Student: This site on L-rhamnose mutarotase mixes nonpolar patches with acidic and basic side chains, spread mostly over helices and glycine-rich loops. How does a nanobody cover the greasy parts without stranding polar groups away from water?

The target sequence is: MERVCFLLRVRADRLDEYRERHRAVWSEMREALVECGWGNYTLFLRADGLLVGYLECEDFAAAQRCMEARAVNARWQAEMAPFFELPTGDRPGSDPAAPGRGAEEAAGTVFERLEEVFHLA

The starting nanobody is: QLQLVETGGGLVKPGGSLRLSCVVSGFWLFFYKMAWVRQAPGKELEWVSSIIAIRHRTYYEDSVKGRFTISTDNAKNTLYLQMSSLKPEDTAVYYCAREEPDSPEYDYWGQGTQVTVSS

Predicted structure:
């Protein structure tokens, strides 16, 4: 059993649409998540766009790989990408002064994971 | 079918520029940490640059900072490496690679594109 908590940031100008899209998540997508072991998968959204994700799984790397094998996941990702992209004009690659930290980020995950510091069963 | 295809290599004089492209199919690169790595003749693989598009983070090896820019075009599912101020020591085969989830290893690679910088 692994408890996972992660952060992402939804564009502040698209929060209402993001909420709407998650009122009716595709049935095929929900089935894939269940089949891939994403237990108690819950997304919380703060008014400024901070997205907090929580799930329980046996092995998060395996759960992610299982979803990767599902065609519906690629379709869902395509629908979701615009909610996380920067507005026109700025791109992540425009930070030339950023430290060369790629080799030091040992985990290959795109999620900013939070450390679990307390659990009550 | 996961596939990464690099293009844009070639022969260029020192001080020149090239833009490498990596067209990705089978997954959305926006949701994965992507990298450029290179291998010069007789040398080991060397990490060049990485991007985590969804987190808006980029990383560069020290010797290429200020000369190379990694970027993505999500509509085309394409990763780029804009190279400028090229030097003979940049001569290598350049590979596009995807990092494994929760691992510092690469799980998919392209076939590479040759960059040759010669005076």
């Amino acid at each position: 059993m692994e408890r996972v908590c992660f952060l992402l940031r939804v564009r502040a100008d698209r929060l209402d649409e993001y909420r709407e899209r998650h009122r009716a998540v595709w049935s095929e997508m929900r089935e894939a998540l269940v089949e891939c072991g994403w237990g108690n998968y819950t997304l919380f959204l703060r008014a400024d766009g901070l997205l907090v994700g929580y799930l329980e799984c046996e092995d998060f790397a395996a759960a992610q790989r299982c979803m990767e094998a599902r065609a519906v996941n690629a379709r869902w990702q395509a629908e979701m990408a615009p909610f996380f992209e920067l507005p026109t004009g700025d791109r992540p690659g425009s930070d030339p002064a950023a430290p060369g930290r790629g080799a030091e980020e040992a985990a290959g995950t795109v999620f900013e994971r939070l450390e679990e510091v307390f659990h009550l069963a | 079918q996961l596939q990464l295809v690099e293009t844009g290599g070639g022969l260029v004089k020192p001080g020149g520029s090239l833009r490498l492209s990596c067209v990705v199919s089978g997954f959305w690169l926006f949701f994965y940490k992507m990298a450029w790595v290179r291998q010069a003749p007789g040398k080991e693989l060397e990490w060049v640059s990485s991007i985590i598009a969804i987190r808006h983070r980029t990383y560069y090896e020290d010797s290429v900072k200020g000369r190379f820019t990694i970027s993505t075009d999500n509509a085309k599912n394409t990763l780029y490496l804009q190279m400028s101020s090229l030097k003979p020591e940049d001569t290598a085969v350049y590979y596009c690679a995807r990092e494994e989830p929760d691992s510092p290893e690469y799980d998919y690679w392209g076939q590479g594109t040759q960059v040759t910088v010669s005076s």

Tutor: That takes a match of both shape and chemistry, which we can examine by comparing each variant with the reference, meaning the best design so far. None of these binders has been made or assayed, so all structures and outcomes are predictions. Numbering runs sequentially along each chain and follows no antibody scheme.

Student: Does the variant with Y32K and K33R, both in CDR1, bind the target more tightly than the starting design does?

Tutor: No, it is predicted to bind less tightly. In the starting design, binder Y32 only grazes target E68, Q77 and V110, while binder K33 forms a salt bridge with target E105 and hydrogen bonds to the backbone of G102 and E105. The variant has no reliable pose. Arginine keeps the charge at position 33 but may fit differently; with two replacements together, neither can be singled out.

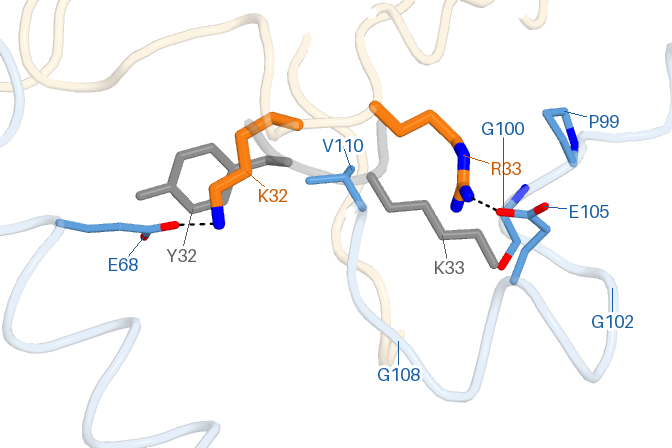
Binder replacements Y32K and K33R, with old side chains in gray, new ones in orange, and target residues including E68, G102 and E105 in blue. Dashes in these pictures mark polar contacts in a single prediction; only those that persist from model to model count as bonds in the text.

Student: Can you tell me whether R98H, in CDR3, makes this a weaker binder?

Tutor: Yes, a far weaker one in the prediction. Binder R98 forms a salt bridge with target E68, and with histidine the complex cannot be modelled with confidence. Histidine is shorter and mostly uncharged at neutral pH, so it probably lacks both the reach and the charge for that pairing.

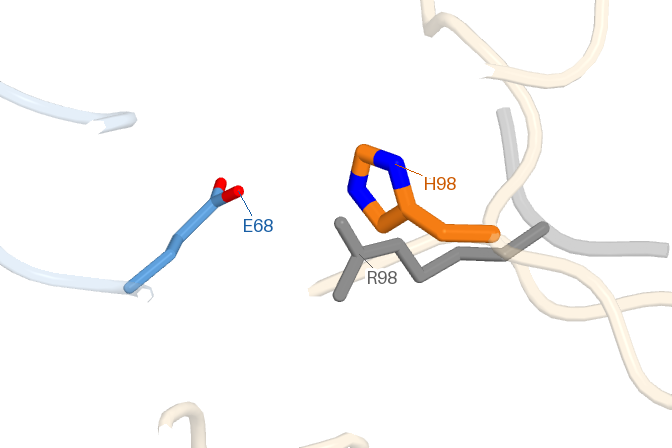
Binder replacement R98H beside target E68.

Student: In terms of binding, is D102Y an improvement or a regression?

Tutor: Neither; it is predicted to perform on par, so the starting design remains the reference. Binder D102, in CDR3, rests against target A61 and forms a salt bridge with R113. Tyrosine gives up the bridge and lies against target F60, A61, Q64 and T109. Elsewhere, binder T58 stops packing against target P92, and binder P101 against target R65. The gains and losses seem to cancel.

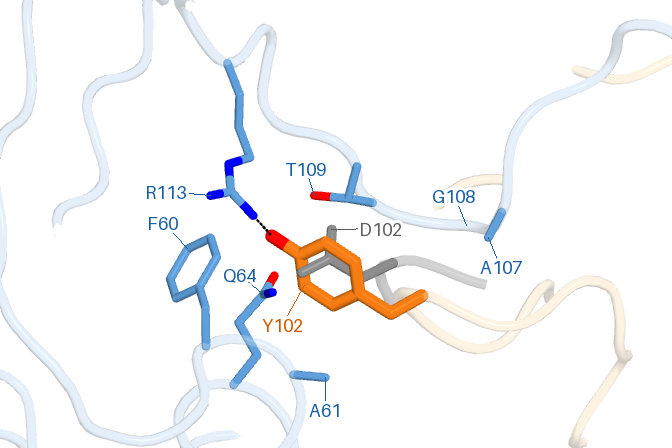
Binder replacement D102Y among target F60, A61, Q64, T109 and R113.

Student: Does the F31R variant hold the target more tightly than the reference does?

Tutor: No, it is expected to hold far less tightly. Binder F31, in CDR1, nestles against target Q77, M80 and A81, and no dependable pose emerges with arginine. Burying a charge on this largely nonpolar patch is likely costly, as is losing the ring.

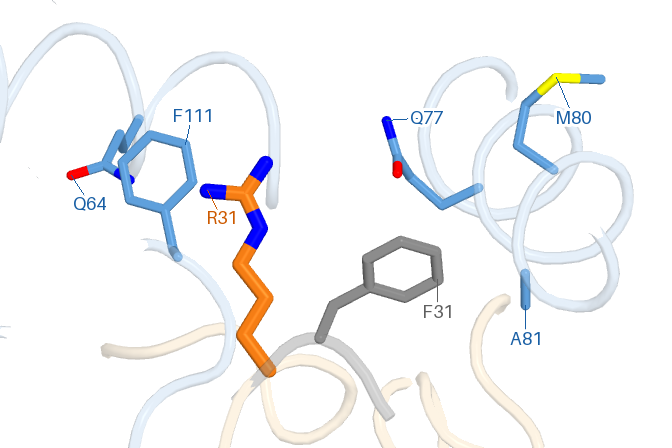
Binder replacement F31R with target Q77, M80, A81 and F111.

Student: I wonder whether I52L weakens binding.

Tutor: Yes, predicted binding is much weaker. Binder I52, in CDR2, sits against target V110, whereas the leucine variant cannot be placed with confidence. The two side chains are isomers, but isoleucine branches nearer the backbone, which suggests that shape matters here as well as greasiness.

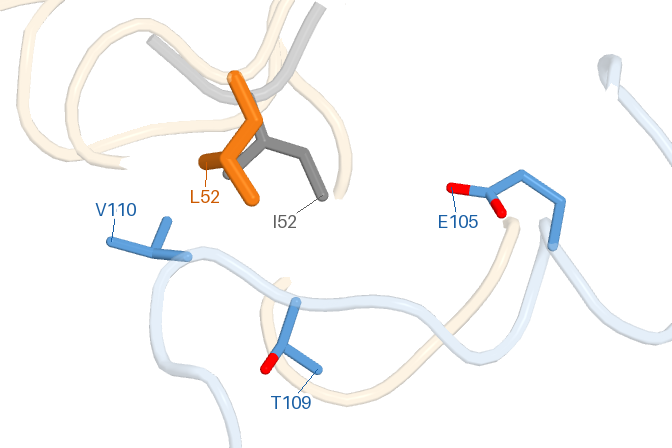
Binder replacement I52L with target E105, T109 and V110.

Student: Is Y32Q a step forward or back from the reference?

Tutor: A predicted step forward, and this variant becomes the reference. Where tyrosine only brushes the target, glutamine forms a hydrogen bond with target E68, plausibly because its flexible amide can turn toward the carboxylate. The pose also shifts: binder T58 no longer rests against target P92, and binder D107 no longer sits near the like charge of target E68. Relief of that repulsion may contribute.

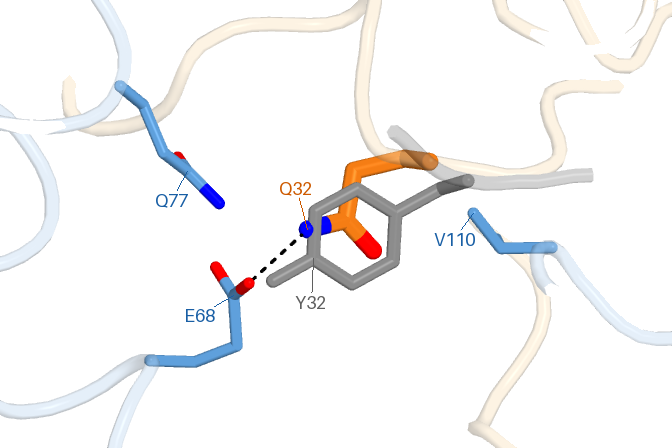
Binder replacement Y32Q with target E68, Q77 and V110.

Student: With Q32 in place, does Y59W give tighter binding?

Tutor: No, modelled binding is looser. In the current reference, binder Y59 in CDR2 has no consistent contact with the target, while tryptophan leans on target E105. The contacts do not explain the decline, but they show that an added contact need not be a gain.

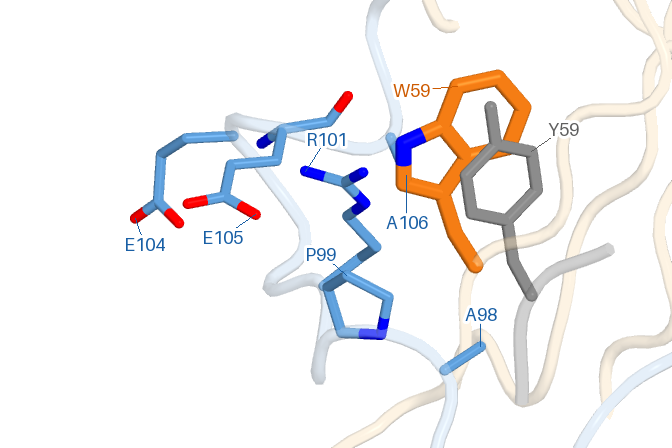
Binder replacement Y59W with target R101, E104, E105 and A106.

Student: Do F27L and I52F together make a weaker binder?

Tutor: Yes, far weaker by prediction. In the reference, binder F27 in CDR1 just skims target E68, and binder I52 fits against target T109 and V110. The variant yields no trustworthy pose. A phenyl ring may be a poor shape for position 52, as leucine appears to be, but F27L could also be responsible.

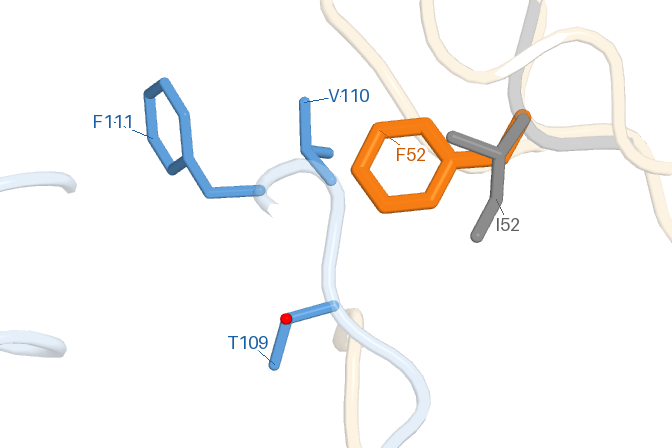
Binder replacement I52F, with the variant laid onto the earlier design's pose, near target T109, V110 and F111.

Student: For binding, does R57Q count as an improvement or a regression?

Tutor: A large predicted regression. Binder R57, in CDR2, has no stable partner on the target, yet the glutamine variant has no convincing pose. The contacts leave this unexplained.

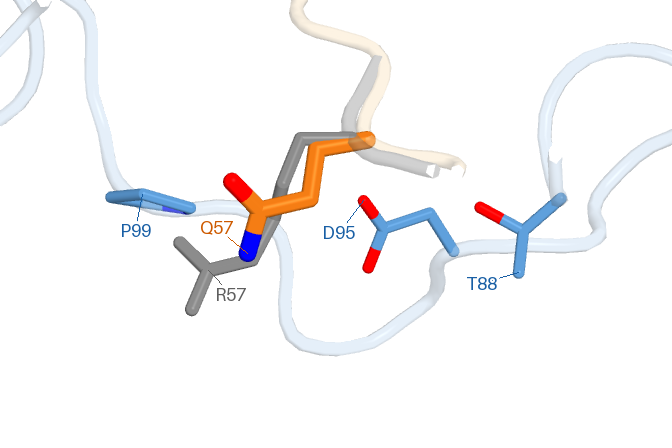
Binder replacement R57Q, with the variant laid onto the earlier design's pose, near target T88, D95 and P99.

Student: Does the I51L variant bind more tightly than the reference?

Tutor: No, it is computed to bind about as tightly, so isoleucine stays. Neither side chain keeps a steady hold on the target from this CDR2 position. That may be why the same replacement is tolerated here and costly next door, where binder I52 meets the target directly.

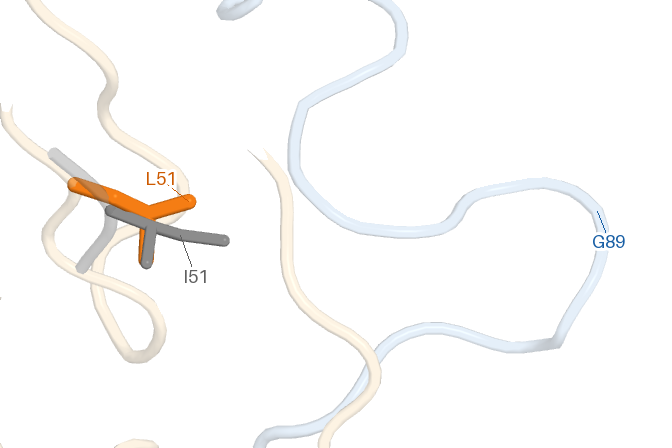
Binder replacement I51L with target G89.

Student: Might F31M leave us with a weaker binder?

Tutor: Yes, a much weaker one is expected. The ring of binder F31 lies against target Q77, M80 and A81, and the methionine variant gives no well-defined complex. Methionine is nonpolar and uncharged, yet it fares badly just as arginine does, so this patch seems to want a broad, rigid ring.

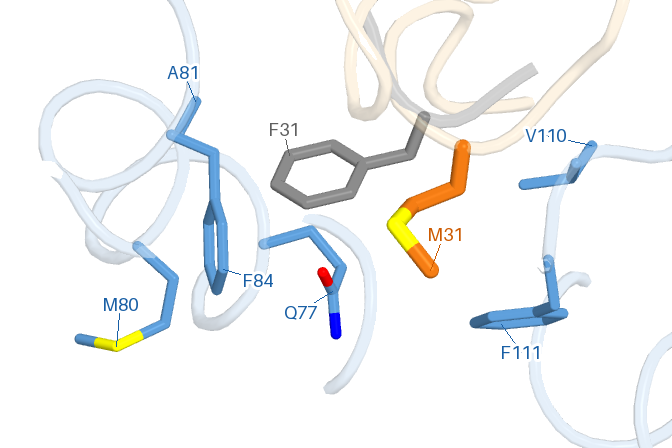
Binder replacement F31M with target Q77, M80, A81 and F84.

Student: Is H56Q an advance or a setback for binding?

Tutor: A large predicted setback. Binder H56, in CDR2, lies against target L86, and with glutamine the binder's placement becomes uncertain. Glutamine can mimic some of histidine's hydrogen bonding, but perhaps cannot replace a flat ring resting on leucine.

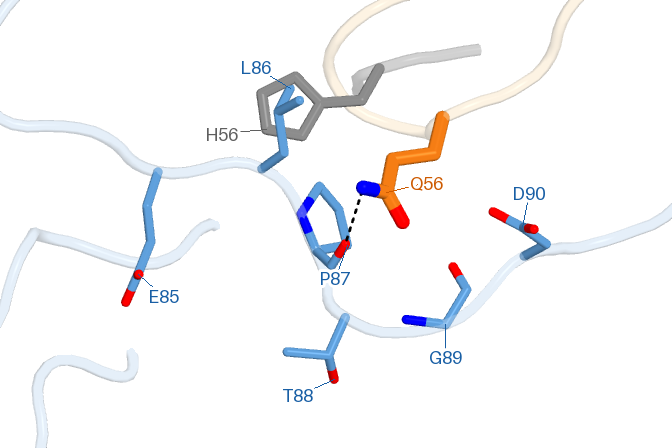
Binder replacement H56Q with target E85, L86 and P87.

Student: Does the D102E variant grip the target more tightly than the reference does?

Tutor: Yes, more tightly in the prediction, and E102 joins Q32 in the new reference. Before the replacement, binder D102 has only its salt bridge with target R113. Glutamate, longer by a methylene, keeps that bridge, adds a hydrogen bond to target Q64, and settles against F60, A61 and T109. Tyrosine at this position trades the charge for packing, whereas glutamate seems to benefit from having both.

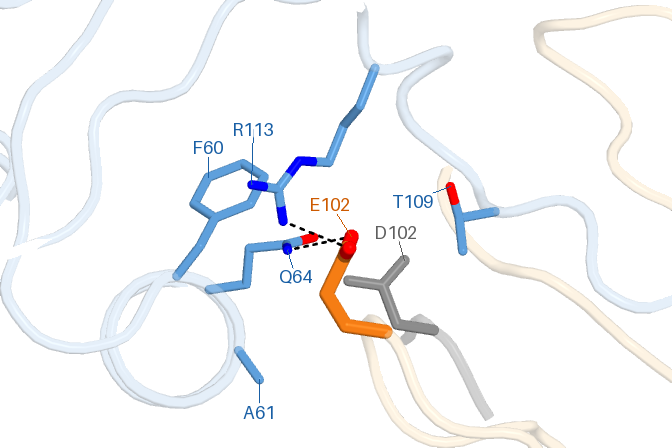
Binder replacement D102E among target F60, A61, Q64, T109 and R113.

Student: Can you tell me if F30Y weakens the binder?

Tutor: Yes, it is predicted to weaken it greatly. Binder F30, in CDR1, presses against target A81, F84 and E85, while the tyrosine variant has no credible pose. The only addition is a hydroxyl group, which may lack room or be cut off from water without a partner.

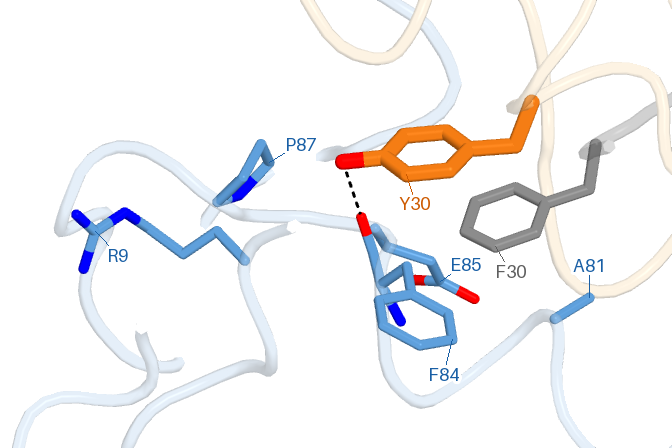
Binder replacement F30Y with target A81, F84 and E85.

Student: Taken together, are Q32H and T58F an improvement or a regression?

Tutor: A predicted improvement, and both enter the reference. Histidine at binder position 32 keeps the hydrogen bond to target E68 and also lies against that residue. In CDR2, binder T58 touches target P92 in the outgoing reference; phenylalanine extends that contact to P99 and G100, and the hydrogen bond between its backbone and that of target R101 remains. Proline and glycine often make a good seat for an aromatic ring. A salt bridge between binder E100 and target R65 is lost. The added packing may outweigh that loss, though neither replacement can be credited alone.

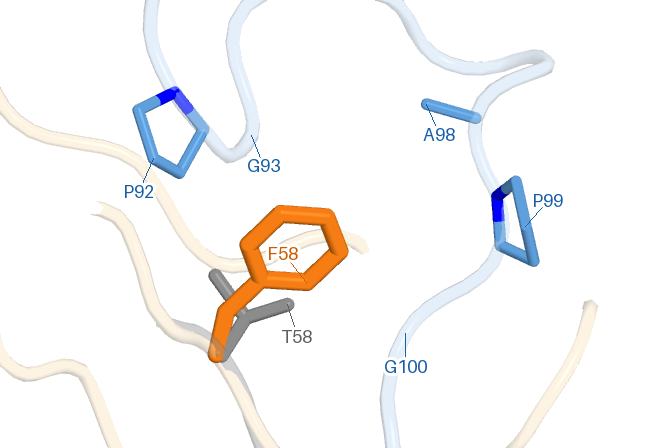
Binder replacement T58F with target P92, P99 and G100.

Student: Does F31L tighten binding relative to this reference?

Tutor: No, computed binding is far looser. Binder F31 now rests on target Q77 and A81, and with leucine no reliable arrangement emerges. Leucine is greasy but smaller and not flat, which again suggests that the ring matters.

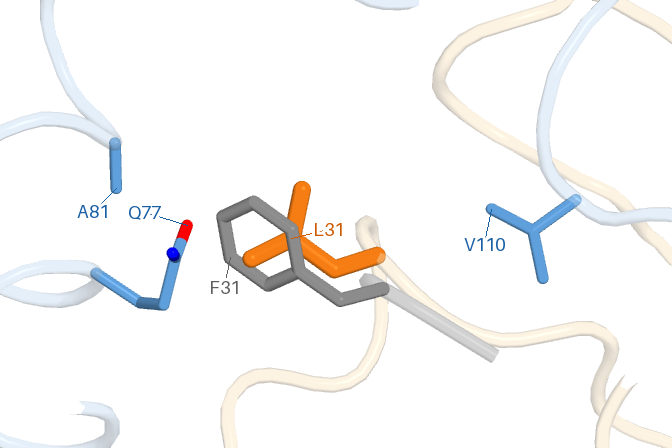
Binder replacement F31L with target Q77, A81 and V110.

Student: Which design comes out best overall?

Tutor: The one carrying Y32H, T58F and D102E relative to the start. It is predicted to bind far better than the starting design, and its interface is modelled with confidence.

Its sequence is: QLQLVETGGGLVKPGGSLRLSCVVSGFWLFFHKMAWVRQAPGKELEWVSSIIAIRHRFYYEDSVKGRFTISTDNAKNTLYLQMSSLKPEDTAVYYCAREEPESPEYDYWGQGTQVTVSS

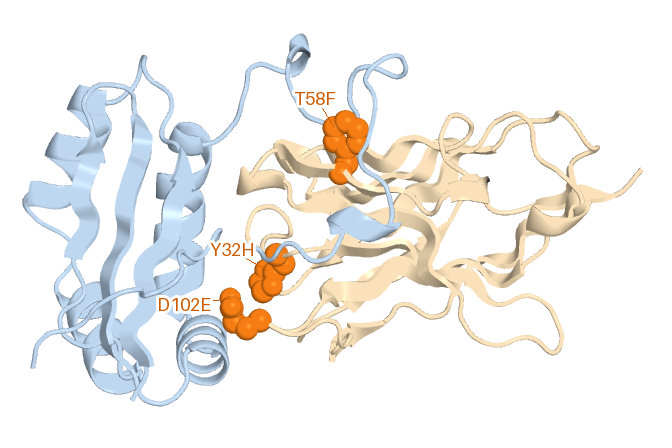
The whole final complex, with the target in pale blue, the binder in pale orange, and the side chains that differ from the start, H32, F58 and E102, as orange spheres.

Student: So what does this target want from a binder?

Tutor: The predictions favor closely fitted nonpolar side chains: phenylalanines at binder positions 30 and 31 on the patch around target A81, and isoleucine at 52 against target V110. They also favor histidine at 56 against target L86, and the best design lays a ring from position 58 over target P92 and P99.

Among the polar contacts, they favor a hydrogen-bonding partner for target E68 at binder position 32, either glutamine or histidine, and a glutamate at 102 that reaches both target Q64 and R113. Binder R98 and R57 are best kept, although neither forms a salt bridge with the target in the final model.

They disfavor tryptophan at binder position 59, giving up the ring at 31 or 56, and even modest changes at the fitted positions, such as an added hydroxyl at 30 or a shifted branch at 52.